User: The target is a Pseudomonas helix-turn-helix transcriptional regulator: VFAALDEHPDALRRDDALYGLVATLAEVCQPWPSRGRVDFGAALRAREYLEDNLDQAVTLDDLARCAGRDRWSLSRDFRAYFGTSPHRYQTLRRLDRVRLQVRLGVGLVQAAVEAGFYDQSHMTRHFRQAFGIAPARWFTGLAAAPGSPGLGGGSRPER

The starting minibinder is: EEKIKKLLREFYEKAEKLEKKFEKARDAGASSSELEKIVRETLKVAQDSYKKIVKEFNKEGSTNPLIKYALKLIKDLIDDDKDLLQ

Backbone model:
């Protein structure tokens, strides 16, 4: 993120006080600190458990037990290795499944439920948060909008 | 923007104190319940700050990317703490 902001250095340099404040904010918005070393093996075990149970409810306590960690340490380990929380990871992977299923012709309602969302509305909220538009518009807009990349059979998914 | 900078600084100061409080408690062998209390307090501070900053950001019609990034950092903290507290 800071690297992307550095691509416009003159605008960012004119507000050096704000830049410095945001940088110090990043320090206090890190996962809760631990004295021990980060355990990447624990993070990998938790990821594998999430992948094996993607469509099911998985608690942080479930992951902690699986990984052999307390939940505070596991949350830190997972975010340190993967750059996101376990819950956010699972949600993004579920959305990947929805996008694949819809491209294969499955309706939005069925795709959402099969990926593990409570219903289409629940999935739509997370989809919008992740991709910036509703799923119906993402698929329909790509096919219908003038000047947009087409949705031919086997076309690339939205990046 | 000066009001948003003040709100961000206030958030930083409160969050830093709570982070140090967490470290001290953890080092002293505090129970999970005691640590949860500190996390809940931090969550409240972050939620209050997020609301105020978003209100000012929208009121000013700002598109400042540094402020957007700061809001993302606070939102991520809120989401992470909610997950920790279940």
């Amino acid at each position: 993120v800071f690297a992307a902001l550095d691509e416009h250095p003159d605008a960012l340099r004119r507000d050096d006080a704000l830049y410095g404040l945001v940088a110090t904010l990043a320090e206090v918005c890190q996962p809760w600190p631990s004295r021990g070393r980060v355990d990447f093996g624990a993070a990998l075990r938790a990821r594998e458990y999430l992948e094996d149970n993607l469509d099911q409810a998985v608690t942080l306590d479930d992951l902690a037990r699986c990984a052999g960690r307390d939940r505070w340490s596991l949350s830190r380990d997972f975010r340190a290795y993967f750059g996101t929380s376990p819950h956010r990871y699972q949600t993004l992977r579920r959305l990947d499944r929805v996008r694949l299923q819809v491209r294969l012709g499955v309706g939005l309602v069925q795709a959402a439920v099969e990926a593990g969302f409570y219903d289409q509305s629940h999935m739509t909220r997370h989809f919008r948060q992740a991709f910036g538009i509703a799923p119906a518009r993402w698929f329909t807009g790509l096919a219908a909008a003038p000047g947009s990349p087409g949705l031919g059979g086997g076309s690339r998914p939205e990046r | 923007e000066e009001k948003i900078k003040k709100l961000l600084r206030e958030f930083y100061e409160k969050a830093e104190k709570l982070e140090k409080k967490f470290e001290k408690a953890r080092d002293a062998g505090a129970s999970s319940s005691e640590l949860e209390k500190i996390v809940r307090e931090t969550l409240k501070v972050a939620q209050d700050s997020y609301k105020k900053i978003v209100k000012e950001f929208n009121k000013e019609g700002s598109t400042n990317p540094l402020i957007k990034y700061a809001l993302k950092l606070i939102k991520d903290l809120i989401d992470d703490d909610k997950d920790l507290l279940q």

All structures and binding effects here are predictions from modelled interfaces, not measurements.

What happens on mutating binder tyrosine 12 to histidine, tyrosine 69 to leucine and leucine 84 to glycine?

Model: Tyr12 on helix 1 touches target Thr24 and Val28. On helix 3, Tyr69 meets target Phe2 and Val22, and Leu84 meets target Trp32, Leu60 and Trp72. The design ranks far worse, with no reliable pose, so the parent sequence stays. Glycine may cost both packing and helix stability.

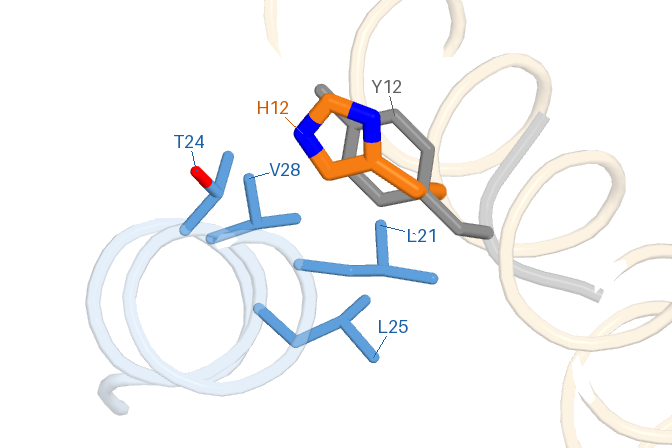
Tyrosine 12 to histidine, with the old side chain gray, the new one orange, and target Leu21, Thr24, Leu25 and Val28 blue. Throughout, dashed lines are the polar contacts of just the one model drawn; some don't hold up in repeat predictions, and the text doesn't count them.

User: And tyrosine 12 to phenylalanine, aspartate 27 to serine and asparagine 64 to aspartate?

Model: Tyr12 rests on target Thr24 and Val28, Asp27 on helix 1 pairs with target Arg35, and loop residue Asn64 grazes target Asp15. This ranks worse and is dropped. Its placement is uncertain, so losing the salt bridge is only a possible cause.

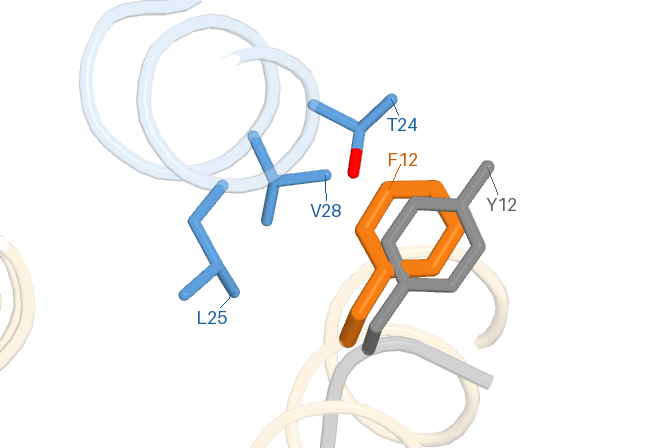
Tyrosine 12 to phenylalanine, beside target Thr24, Leu25 and Val28.

User: What about lysine 5 to histidine, leucine 84 to phenylalanine and glutamine 86 to lysine?

Model: Lys5 on helix 1 touches target Leu18, Leu84 lies against target Trp32 and Trp72, and terminal Gln86 makes little contact. Again the design ranks worse and is set aside, with no dependable pose to explain why.

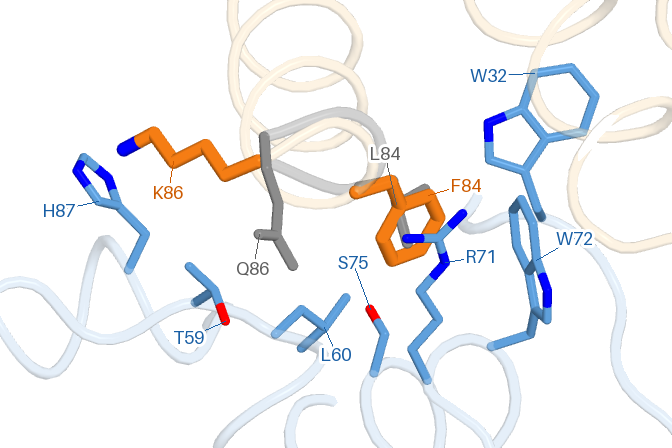
Leucine 84 to phenylalanine and glutamine 86 to lysine, near target Trp32, Leu60 and Trp72.

User: Arginine 26 to tyrosine and serine 32 to asparagine?

Model: Arg26 on helix 1 only brushes target Pro33 and Ser34, while Ser32 on helix 2 skims target Arg71 and Trp72. The pair ranks better and enters the parent sequence. Tyr26 hydrogen-bonds to target Asp70 and Ser73 and leans on target Trp72, to which binder Asn32 hydrogen-bonds. Turning loose positions into specific contacts probably outweighs some packing lost nearby.

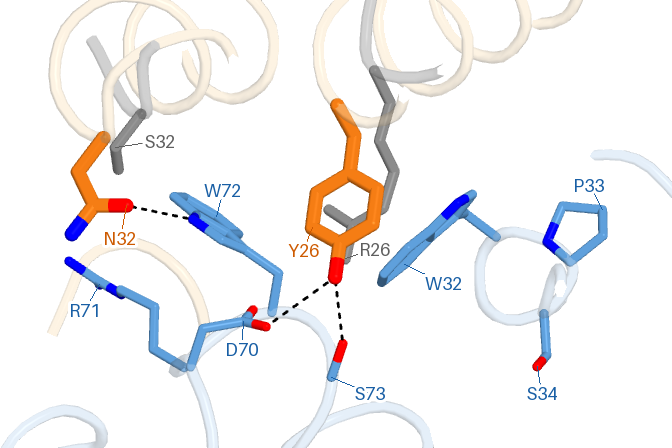
Arginine 26 to tyrosine and serine 32 to asparagine, with target Asp70, Trp72 and Ser73.

User: How about tyrosine 12 to aspartate, glutamate 16 to arginine and tyrosine 69 to arginine?

Model: Tyr12 covers target Thr24, Leu25 and Val28, Glu16 one turn along grazes that valine, and Tyr69 touches target Val22. Ranking better, this becomes the parent sequence. Asp12 hardly reaches the target and Arg69 keeps its position's contact. Arg16 forms a salt bridge with target Glu27 and a hydrogen bond to the target's Thr24 backbone. The complementary charge plausibly helps, though no mutation is tested alone.

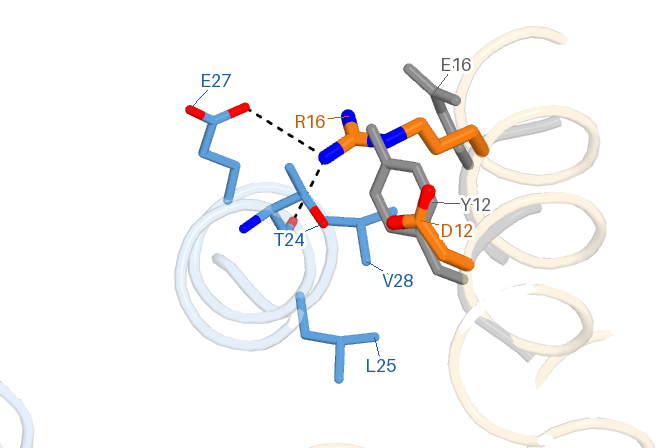
Tyrosine 12 to aspartate and glutamate 16 to arginine, by target Thr24, Glu27 and Val28.

User: Arginine 9 to valine, tyrosine 26 to isoleucine and leucine 85 to serine?

Model: Arg9 on helix 1 touches target Leu21, Tyr26 bonds to target Asp70 and Ser73, and Leu85 on helix 3 grazes target Arg71. The result ranks far worse and is discarded. No clear pose emerges, but isoleucine cannot supply tyrosine's side-chain hydrogen bonds, which may contribute.

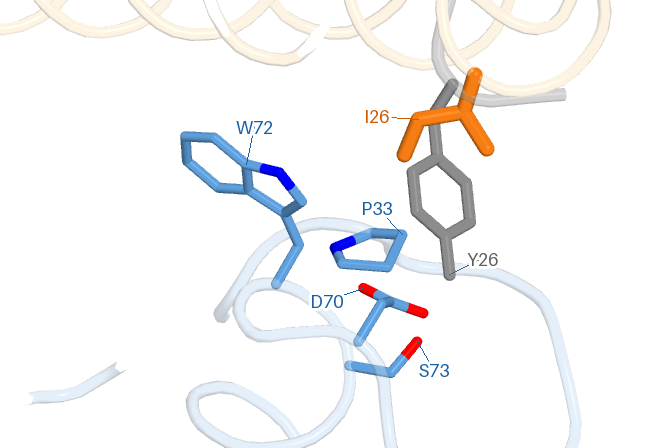
Tyrosine 26 to isoleucine, overlaid on the parent's pose near target Asp70, Trp72 and Ser73.

User: What of asparagine 32 to methionine, leucine 35 to asparagine and leucine 66 to lysine?

Model: Asn32 and Leu35 on helix 2 contact target Trp72, and Leu66 on helix 3 covers target Leu18 and Tyr19. The parent sequence stays, as this ranks far worse. The pose is unresolved, though polar replacements for the leucines probably suit these greasy surfaces poorly.

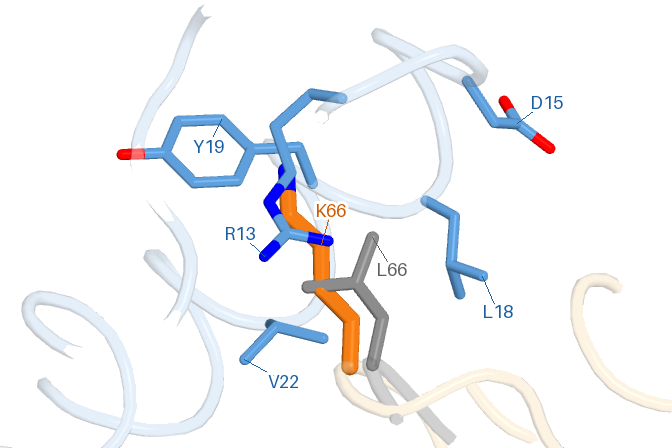
Leucine 66 to lysine, overlaid on the parent's pose near target Leu18 and Tyr19.

User: Leucine 8 to tyrosine, phenylalanine 22 to valine and aspartate 83 to tyrosine?

Model: On helix 1, Leu8 meets target Leu21 and Leu25, and Phe22 meets target Trp32, Pro33 and Trp72. Asp83 on helix 3 hydrogen-bonds to target Ser85. This ranks far worse and is not kept. Tyr83 gains backbone bonds to target Val58 and Leu60, but Tyr8 retains only target Leu25 and binder Val22 only target Trp32. The thinner packing along helix 1 may outweigh the gain.

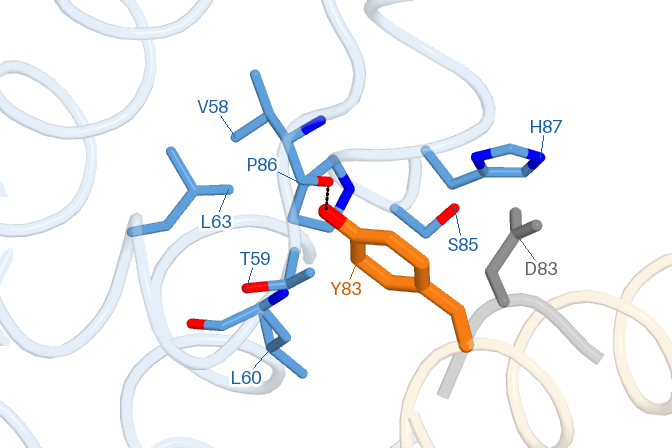
Aspartate 83 to tyrosine, among target Val58, Leu60, Ser85 and His87.

User: And glutamate 19 to lysine, aspartate 80 to glutamate and aspartate 81 to serine?

Model: Glu19 on helix 1 touches target Val28 and Trp32. On helix 3, Asp80 pairs with target Arg79, while Asp81 lacks a steady partner. The design ranks better and is the new parent sequence. Lys19 hydrogen-bonds to the target backbone at Val28 and Gln30. Glu80 keeps the salt bridge and reaches the backbone of target Trp32, a residue Ser81 also bonds to. Together they likely secure this target loop.

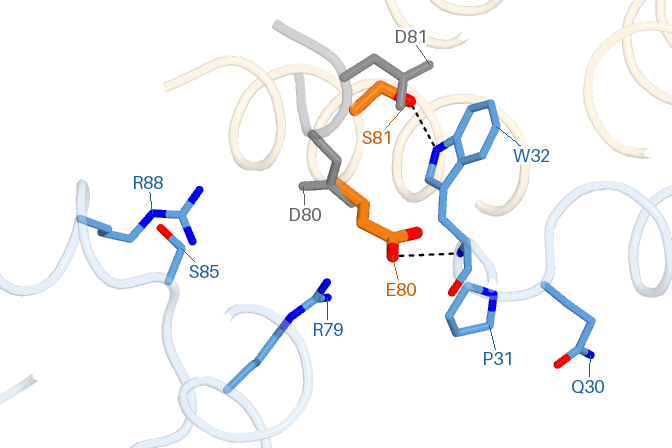
Aspartate 80 to glutamate and aspartate 81 to serine, with target Pro31, Trp32 and Arg79.

User: Leucine 66 to glycine, leucine 73 to glutamine and aspartate 83 to tyrosine?

Model: Along helix 3, Leu66 covers target Leu18 and Tyr19, Leu73 sits on target Leu25, Ala26 and Cys29, and Asp83 pairs with target Arg88. These rank far worse and are dropped. Gly66 loses most contact, Gln73 puts an amide on a nonpolar patch, and the salt bridges to target Arg79 and Arg88 vanish. Gln73's new backbone bond to target Val22 apparently cannot compensate.

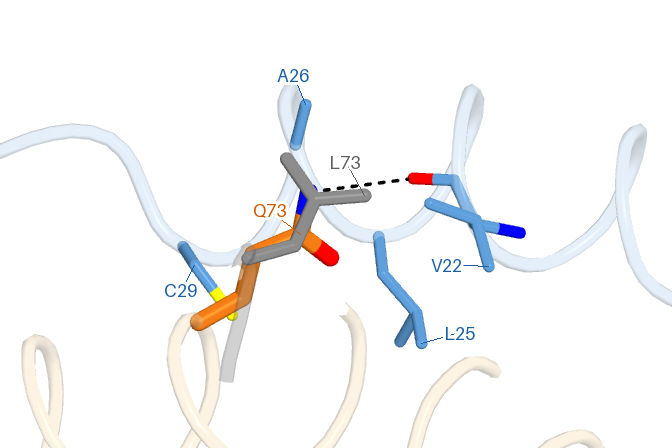
Leucine 73 to glutamine, against target Val22, Leu25, Ala26 and Cys29.

User: How do glutamate 1 to methionine, lysine 19 to leucine and leucine 84 to glutamine fare?

Model: Terminal Glu1 skims target Leu18, Lys19 bonds to the target backbone, and Leu84 touches target Trp32 and Trp72. They rank far worse, leaving the parent sequence unchanged. Met1 adds little, and Gln84 keeps its neighbours while bonding to target Ser75. Leu19 touches target Pro33 but forfeits the backbone bonds, a plausible cost alongside the added polarity at position 84.

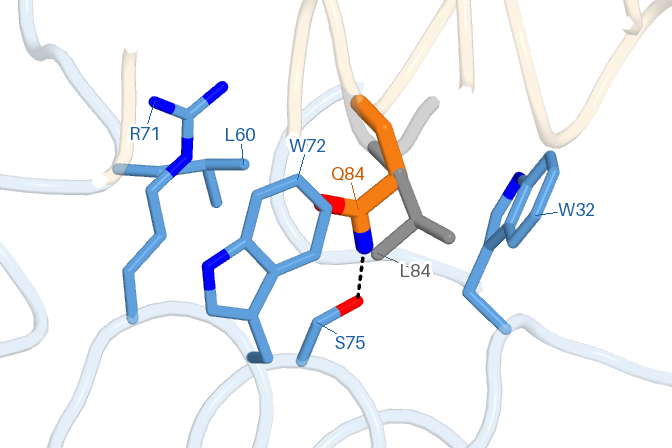
Leucine 84 to glutamine, near target Trp32, Trp72 and Ser75.

User: Tyrosine 26 to arginine, asparagine 32 to glutamate and leucine 73 to phenylalanine?

Model: Tyr26 spans the target's Pro33 loop and Asp70, Asn32 bonds to target Asp61 and Trp72, and Leu73 sits by target Ala26. This design ranks far worse and is discarded. Arg26 loses tyrosine's hydrogen bonds and approaches target Arg35. Glu32 pairs with target Arg71 but lies near target Asp70, while Phe73 keeps its packing. Lost bonds and charge repulsion are likely contributors.

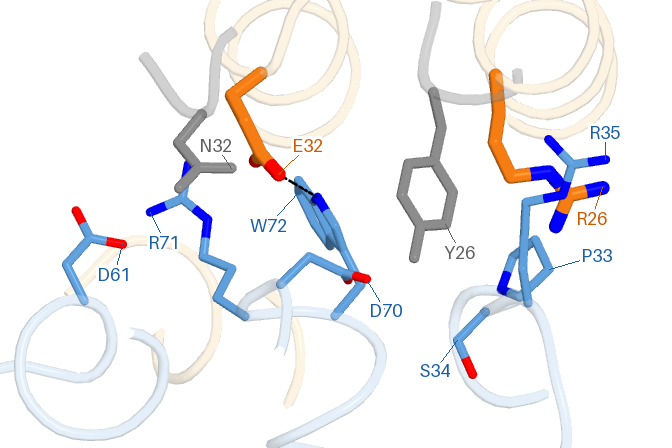
Tyrosine 26 to arginine and asparagine 32 to glutamate, near target Arg35, Asp70 and Arg71.

User: What about tyrosine 26 to tryptophan, glutamate 80 to phenylalanine and serine 81 to tyrosine?

Model: Tyr26 bonds to target Asp70 and Ser73, Glu80 to target Arg79, and Ser81 to target Trp32. The parent sequence holds, since this ranks worse. All three rings find contacts, but the hydrogen bonds from position 26 and the salt bridge from 80 disappear, suggesting that bulk cannot replace them.

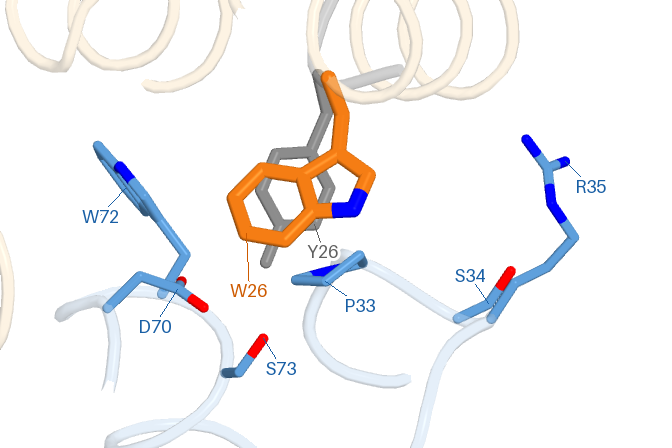
Tyrosine 26 to tryptophan, beside target Pro33, Asp70, Trp72 and Ser73.

User: Arginine 9 to phenylalanine, arginine 16 to threonine and leucine 35 to tyrosine?

Model: Arg9 touches target Leu21, Arg16 pairs with target Glu27, and Leu35 rests on target Trp72. Ranking far worse, the design is set aside. Both aromatics keep those partners, but Thr16 loses the salt bridge and Lys19's backbone bonds shift, which may explain the drop.

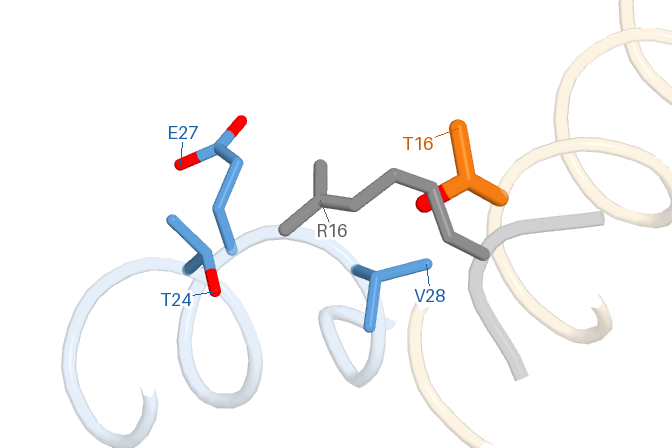
Arginine 16 to threonine, by target Thr24, Glu27 and Val28.

User: Lysine 5 to histidine, asparagine 32 to tyrosine and valine 39 to tyrosine?

Model: Lys5 touches target Leu18, Asn32 bonds to target Asp61 and Trp72, and Val39 on helix 2 nestles against target Trp32 and Trp72. This ranks far worse and is not kept. Tyrosine might crowd the tryptophans, but there is no trustworthy pose to confirm it.

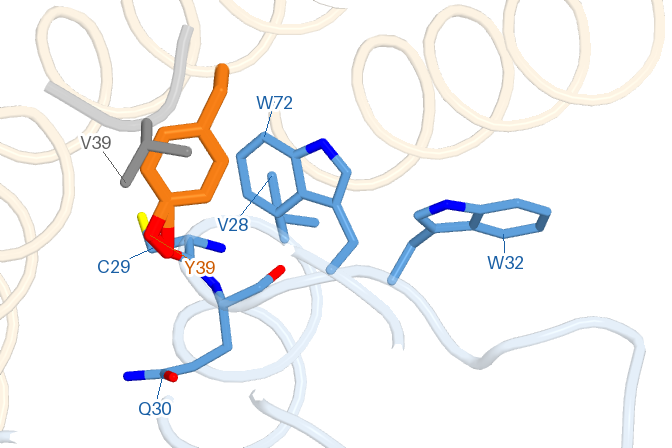
Valine 39 to tyrosine, near target Cys29, Trp32 and Trp72.

User: Which design ranks best overall, and what does this target want?

Model: The current parent sequence ranks far better than the start, with a confidently predicted interface. It carries Asp12, Arg16, Lys19, Tyr26, Asn32, Arg69, Glu80 and Ser81: EEKIKKLLREFDEKARKLKKKFEKAYDAGASNSELEKIVRETLKVAQDSYKKIVKEFNKEGSTNPLIKRALKLIKDLIDESKDLLQ

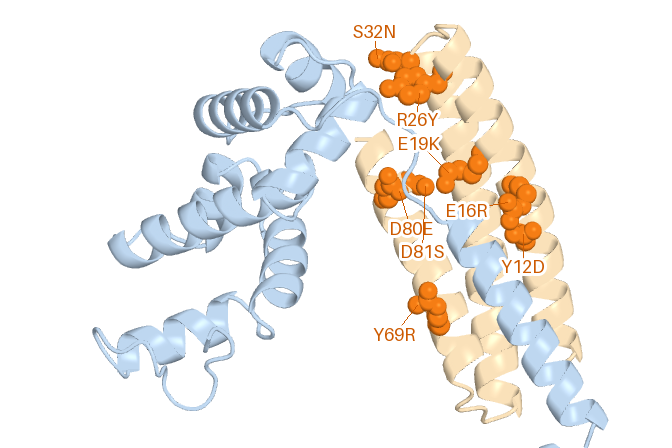
The final complex, with the target pale blue, the binder pale orange and side chains that differ from the start as orange spheres.

The predictions favor nonpolar cover on two patches: binder Leu8, Phe11, Leu66 and Leu73 along the target helix from Leu18 to Cys29, and binder Phe22, Leu35, Val39 and Leu84 around target Trp32 and Trp72.

Around these, they favor matched polar groups: binder Arg16 for target Glu27, binder Tyr26 for target Asp70 and Ser73, and binder acids at 80 and 83 for target Arg79 and Arg88. Binder Lys19 bonds to the target backbone, while the small polar Asn32 and Ser81 engage the target's tryptophans.

They disfavor shrinking the nonpolar anchors or making them polar, trading hydrogen bonds for bulk, and placing like charges by target Arg35 or Asp70. Because the mutations come in groups, each single-position preference remains an inference.